# A nanobody against a bacterial NUDIX hydrolase, swap by swap

The surface covered by this nanobody was a largely acidic helix of a bacterial NUDIX hydrolase, together with the loops beside it. None of these binders was made or assayed, and every structure and outcome here was computed.

Target: MEAGQPRTLAQVAVSRSKSKSESRHGDADVRAAGGVVRRYRGVTHRLEVALVHRPRYDDWSFPKGKRDGKETDQETAIREVAEETGFRCTLGADLGAVSYSDAYGRSKVVRYWVMDLAADEDGETFEPNREVDELRWCRPRQADRLLSYDHDRVLLDRLKQVRA

Starting binder: QVQLQESGGGLVQPGGSLRLSCAASGRGFSVYTMGWFRQAPGKGREFVASIRRNGDTTDYTDSVKGRFTISRDNAKNTMYLQMNNLKPEDTATYYCARERLFLYSNGEGAYYHWGQGTQVTVSS

The predicted pose of the binder on its target:
């Protein structure tokens, strides 16, 4: 799957309730959902986020996947994160959607949430699988360097904004 | 989409044994709590047993404790129910279920993905 160019969704964060923006997201050819899984590490409580590596594409991204059946986007996000990372998570702040077109002209919309590890989850249960062969906990600056796509880097900026 | 396929049902005499299997398709079997439910004709679906992701916590309805053992093999994406000392009251269609991963529990009961069921008949 080829990653498309992100649309300038930064400008739509304000006007999403206006007809056309919401209609574009609702009319996407591919709908998916995912999560920015975070934890706070060490005595200084440094923020880390979980990135996953897909060997098929040799890329680094946040965990995400397509809807299954009649799931909501929130349910999809939790399920896909759990299946790709092995982490059960709770849903936090809404990070909005990222949309882009692939080389074949299909529009894609991926909705993201902040996620925290569930109380009984230690963040060490990842095991490689066919889709994801590595998981890395990264500080935001490290994540910015490691992520393969600009549309994913936008989520790091949004993470800062919802915490402010 | 996940699919769950039960097998191992059949006709058995009282006191006999059966082992049910549930094969799960898809990714992430090891993150899910899995369960067995059963439904006798004319009755609602009832909980039988459940097993948490690592097999470390199991739960059983009272009428099967000591007779049924739930287990799982995460490497094979498979869950099992060993049923011993079967009684006519155990006659039912048995369903494999995968518990939904919930973010919020605002009064909602657990939502399960279900298999098609396998018939267990205990009759002399």
């Amino acid at each position: 799957m080829e990653a498309g160019q992100p649309r300038t969704l930064a400008q739509v964060a304000v006007s999403r309730s206006k007809s056309k923006s919401e209609s574009r997201h609702g009319d996407a050819d591919v709908r998916a959902a995912g999560g920015v899984v975070r934890r706070y590490r060490g005595v200084t409580h440094r923020l880390e986020v979980a990135l996953v590596h897909r060997p098929r594409y040799d890329d680094w991204s946040f965990p995400k996947g397509k809807r299954d059946g009649k799931e909501t986007d929130q349910e999809t996000a939790i399920r896909e994160v759990a299946e790709e990372t092995g982490f059960r998570c709770t849903l936090g702040a809404d990070l909005g959607a990222v949309s882009y077109s692939d080389a074949y002209g299909r529009s894609k919309v991926v909705r993201y949430w902040v996620m925290d590890l569930a109380a009984d989850e230690d963040g060490e249960t990842f095991e490689p699988n066919r889709e994801v062969d590595e998981l890395r906990w990264c500080r935001p600056r490290q994540a910015d360097r490691l992520l393969s796509y600009d549309h994913d880097r936008v989520l790091l900026d949004r993470l800062k904004q919802v915490r402010a | 989409q996940v699919q769950l396929q039960e097998s191992g049902g059949g006709l058995v005499q009282p006191g006999g044994s059966l082992r049910l299997s549930c094969a799960a398709s898809g990714r992430g079997f090891s993150v899910y709590t899995m369960g067995w439910f059963r439904q006798a004709p004319g009755k609602g679906r009832e909980f039988v047993a459940s097993i948490r992701r690592n097999g470390d916590t199991t739960d059983y309805t009272d009428s099967v404790k000591g007779r049924f053992t739930i287990s799982r093999d995460n490497a094979k994406n498979t869950m099992y129910l060993q049923m011993n000392n079967l009684k006519p009251e155990d006659t039912a269609t048995y369903y494999c279920a995968r518990e939904r991963l919930f973010l919020y529990s605002n009064g909602e009961g657990a939502y399960y993905h279900w298999g098609q069921g396998t018939q267990v008949t205990v009759s002399s």

Numbering runs sequentially along each chain, without an antibody scheme. Each step made one swap in the working design, the best binder up to that point, and was judged against it.

## 1. T33Y

The binder's T33, in CDR1, had no steady contact with the target. The T33Y variant was predicted to be a stronger binder and became the working design.

The tyrosine packed against target R88, while the pose shifted and binder R98 lost its salt bridge to target E83. An aromatic ring offers arginine a broad face to lie on, which probably outweighed that loss.

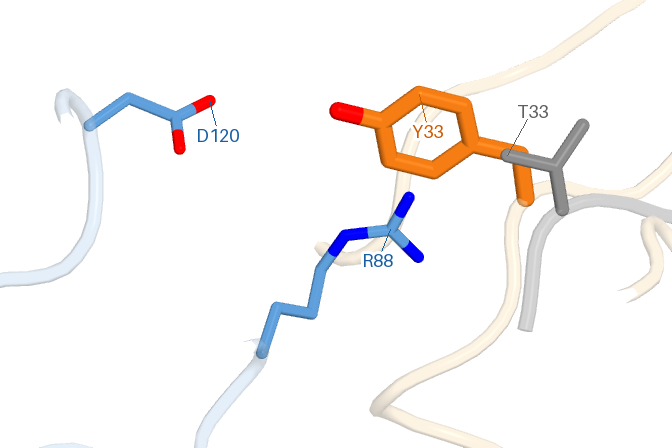
T33Y near target R88 and D120, with the old side chain gray, the new one orange and target residues blue. In every panel, a dashed line is a polar contact in that particular model; the description keeps to bonds found in a majority of the models.

## 2. R53L

In CDR2, R53 hydrogen-bonded to the backbone of target G86, formed a salt bridge with E121, and lay against R88 and T125. In the modelled complex, R53L bound far less favorably than the working design.

No reliable pose emerged. Leucine's side chain can supply neither a hydrogen bond nor a charge, so those polar links were probably important.

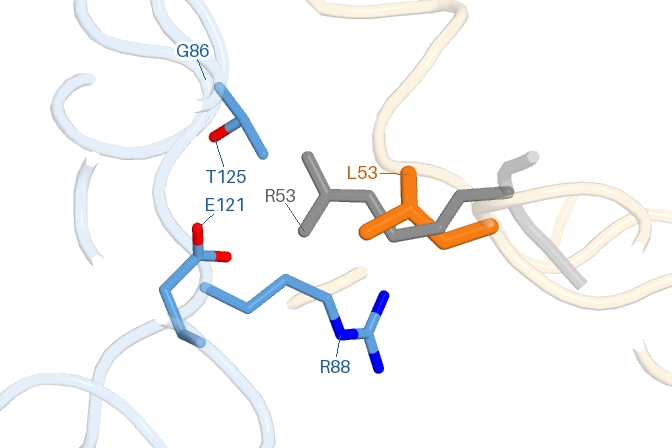
R53L laid onto the earlier pose, with target G86, R88, E121 and T125.

## 3. E99S

E99, in CDR3, formed a salt bridge with target R88. The prediction for E99S was that binding would be severely compromised.

Serine made no lasting contact, and the binder adopted a different pose. The charge pair had likely helped to hold it in position.

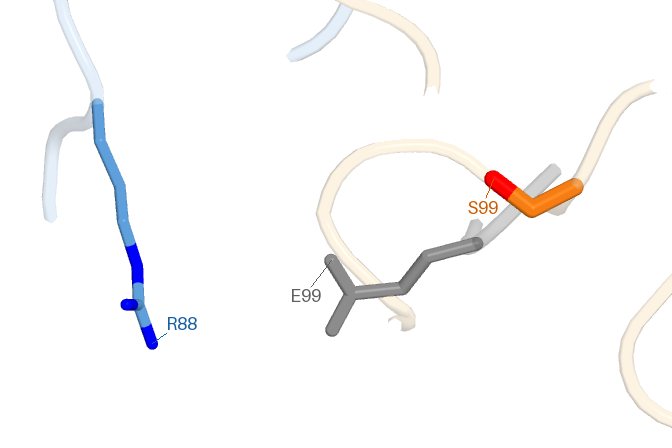
E99S with target R88.

## 4. Y33Q

The binder's Y33 rested against target R88. For Y33Q, computed binding went down.

Glutamine found no steady partner, the pose shifted, and binder R53 stopped packing on R88. A flexible amide seemed a poor substitute for a ring.

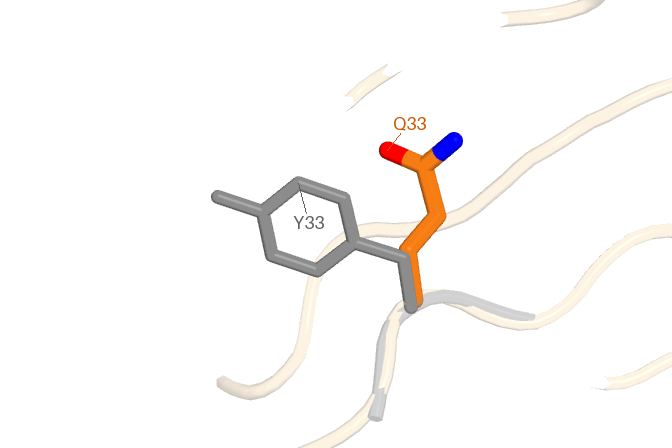
Y33Q, with the old binder laid onto the new pose.

## 5. Y32F

Y32, in CDR1, hydrogen-bonded to target E83. The Y32F variant was about level with the working design in predicted binding, and tyrosine stayed.

Phenylalanine packed against E83 instead. Either the hydroxyl added little, or the ring's contact made up for it.

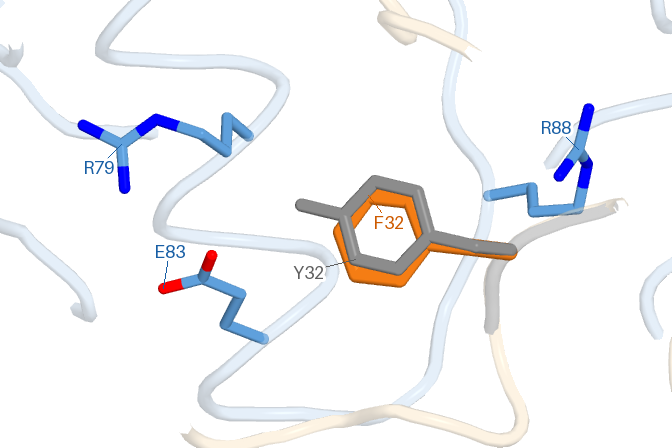
Y32F near target R79, E83 and R88, with the old binder laid onto the new pose.

## 6. E99D

The binder's E99 was paired with target R88. In the modelled complex, E99D bound more favorably, and it joined T33Y in the working design.

Aspartate kept the salt bridge. The pose shifted, bringing binder L101 against target R79 and A82, while binder R53 left R88. Unlike serine, aspartate preserved the charge, and its shorter reach may have drawn CDR3 toward the helix.

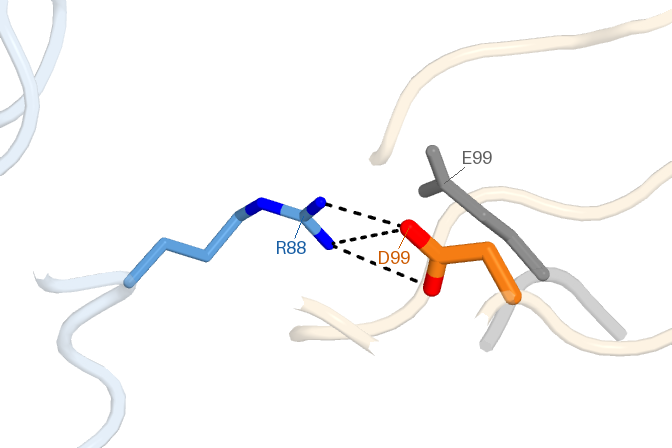
E99D with target R88.

## 7. V31A

V31, in CDR1, touched target A82, G86 and R88, and made a backbone hydrogen bond with R88. With V31A, binding was expected to suffer badly.

Alanine retained the R88 contacts but lost A82 and G86. The pose shifted, undoing binder Y32's packing on target E83 and binder R52's salt bridge to target D120. Valine's branches probably filled a space that alanine could not.

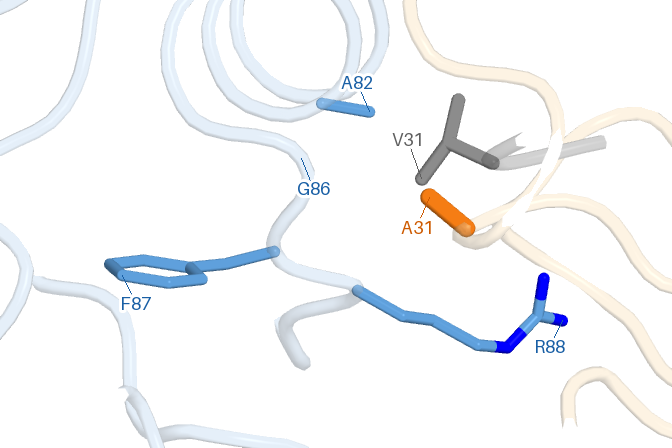
V31A with target A82, G86, F87 and R88.

## 8. R53L

This swap returned in the design carrying D99, where R53 contacted target G86, E121 and T125. Predicted binding fell steeply.

Again there was no trustworthy pose. R53 had already stopped packing on target R88, which pointed to its remaining contacts as the important ones.

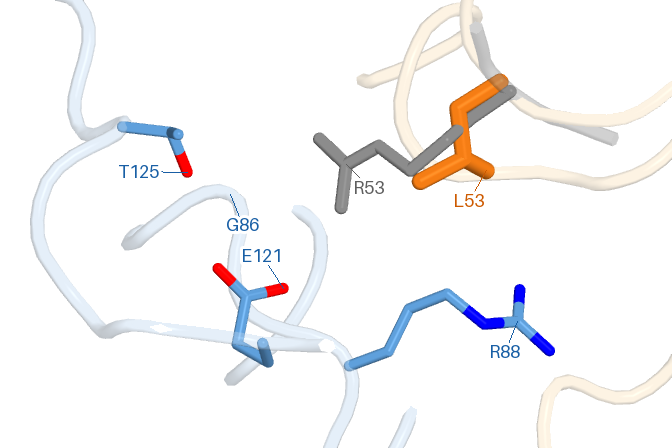
R53L with target G86, R88, E121 and T125.

## 9. R100E

R100, in CDR3, formed a salt bridge with E75 on the target helix. The R100E variant was predicted to be a much weaker binder.

It could not be placed with confidence. Reversing the charge presumably turned attraction to E75 into repulsion.

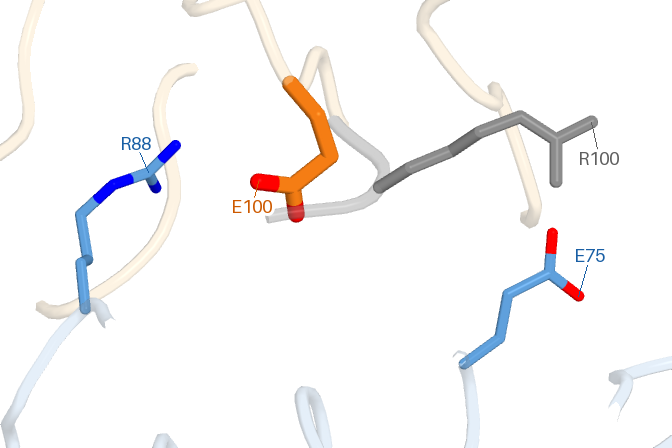
R100E laid onto the earlier pose, with target E75 and R88.

## 10. Y33F

The binder's Y33 still packed against target R88. In the modelled complex, Y33F bound more favorably, so F33 was carried forward alongside D99.

Phenylalanine kept the packing, and binder Y104 gained a hydrogen bond to R88. Both aromatics had outdone threonine and glutamine, suggesting that the ring was what counted. Losing the hydroxyl may have let neighboring side chains settle better.

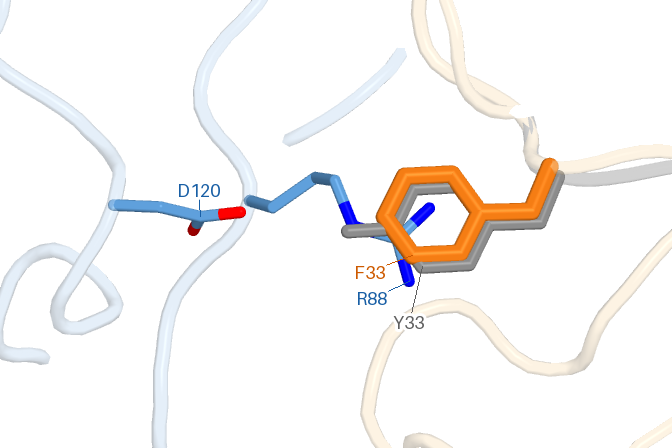
Y33F with target R88 and D120.

## 11. R27I

R27, in CDR1, formed salt bridges with target E80, E83 and E84 and touched E131, but also sat near the like charge of R79. R27I was expected to leave binding essentially untouched and was not kept.

Isoleucine packed against target E83, N129 and E131, and binder Y112 reached target E71. New packing and relief from repulsion may have offset the lost bridges.

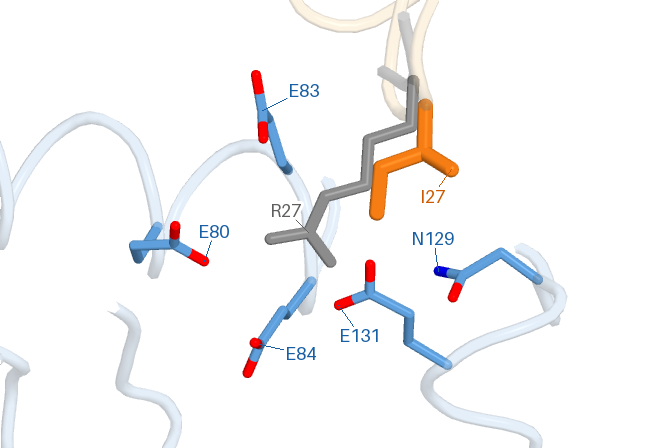
R27I with target E80, E83, E84, N129 and E131.

## 12. V31K

The binder's V31 sat against target A82 and G86, with its backbone bonded to R88. For V31K, computed binding dropped sharply.

No dependable pose was found. Lysine was probably too long and too charged for this spot. Together with the alanine result, that suggested a snug site sized for valine.

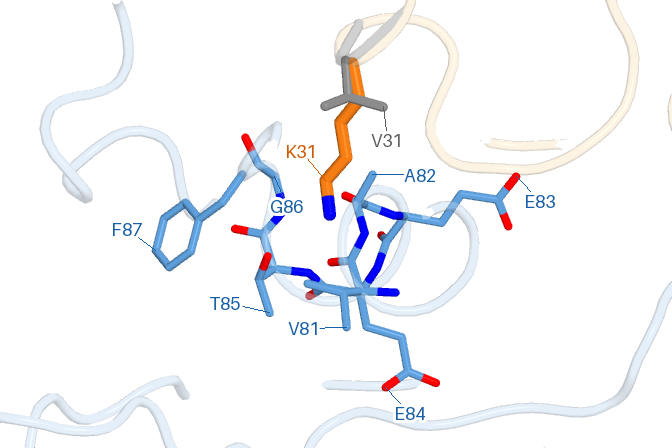
V31K laid onto the earlier pose, with target residues V81 through F87.

## 13. Y104D

Y104, in CDR3, hydrogen-bonded to target R88. The Y104D variant was predicted to be a weaker binder.

Aspartate made no steady contact. The pose shifted, costing binder Y32 its packing on target E83 and binder L101 its backbone bond to R88. Although its charge complements arginine, aspartate may have been too short to reach.

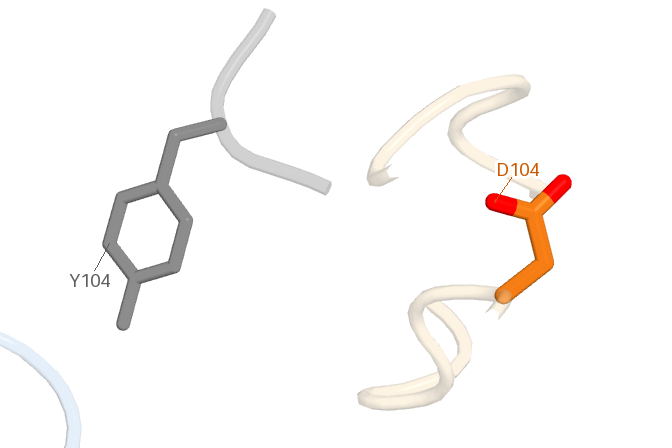
Y104D, with the old binder laid onto the new pose.

## 14. L101F

L101, in CDR3, lay against target I78, R79 and A82 and made a backbone hydrogen bond with R88. In the modelled complex, L101F bound far less favorably.

The pose became uncertain. Both side chains are hydrophobic, so the likely problem was fitting a larger, rigid ring against the helix.

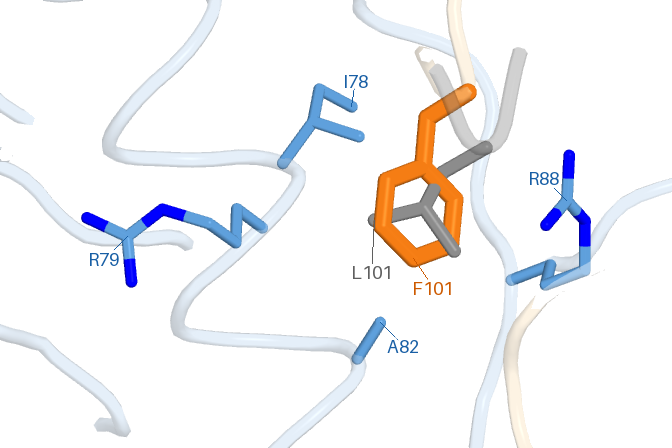
L101F with target I78, R79, A82 and R88.

## 15. R27Y

The binder's R27 still bridged to target E80, E83 and E84. With R27Y, binding was expected to stay about the same, and arginine remained.

Tyrosine hydrogen-bonded to and packed against target R130, while binder Y32 lost its packing on E83. Like isoleucine, it found other partners, suggesting that arginine's salt bridges were replaceable.

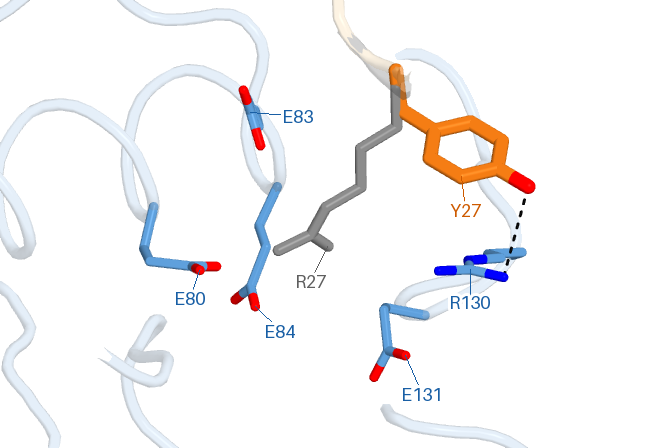
R27Y with target E80, E83, E84, R130 and E131.

## 16. Y104W

The binder's Y104 held its hydrogen bond to target R88. For Y104W, predicted binding was down by a wide margin.

Tryptophan made no lasting contact, and binder Y32 no longer packed on target E83. Neither replacement kept the bond to R88, which probably depended on the placement of tyrosine's hydroxyl. The contacts did not explain why this loss was so large.

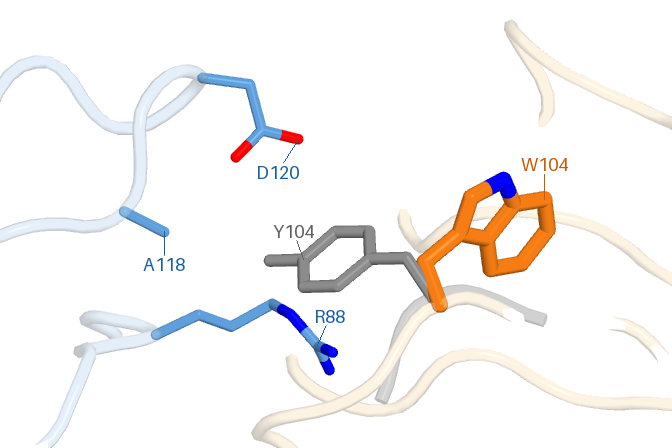
Y104W with target R88, A118 and D120.

## What this target wants from a binder

The best design differed from the start by T33F and E99D. It was predicted to bind far better, with a confidently modelled interface.

Final binder: QVQLQESGGGLVQPGGSLRLSCAASGRGFSVYFMGWFRQAPGKGREFVASIRRNGDTTDYTDSVKGRFTISRDNAKNTMYLQMNNLKPEDTATYYCARDRLFLYSNGEGAYYHWGQGTQVTVSS

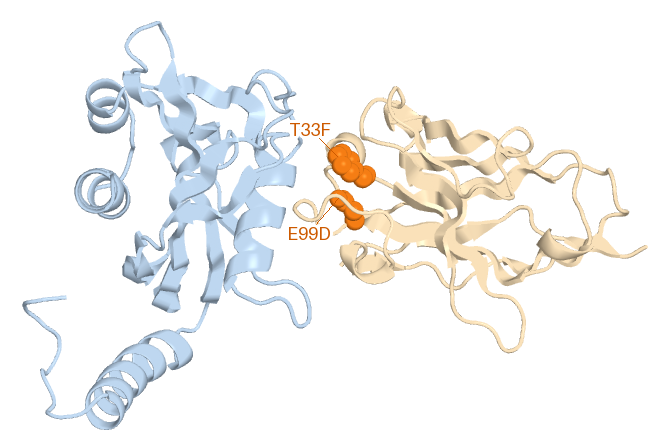
The final complex, with the target pale blue, the binder pale orange and the changed side chains as orange spheres.

The predictions favored surrounding target R88 with complementary binder groups: a ring at 33, preferably phenylalanine; an acid at 99, preferably aspartate; and tyrosine at 104. They also favored closely fitting aliphatic side chains, with binder V31 against target A82 and G86, and binder L101 against target I78, R79 and A82.

Arginine was preferred at binder positions 53 and 100, facing target E121 and E75. Binder R52 and R98 also formed salt bridges, to target D120 and E83, but were never varied. Position 27 tolerated isoleucine or tyrosine, and position 32 tolerated phenylalanine, without predicted gain.

The predictions argued against removing or reversing the charges at 53, 99 and 100, shrinking or lengthening V31, enlarging L101, or giving up the ring at 33 or the tyrosine at 104.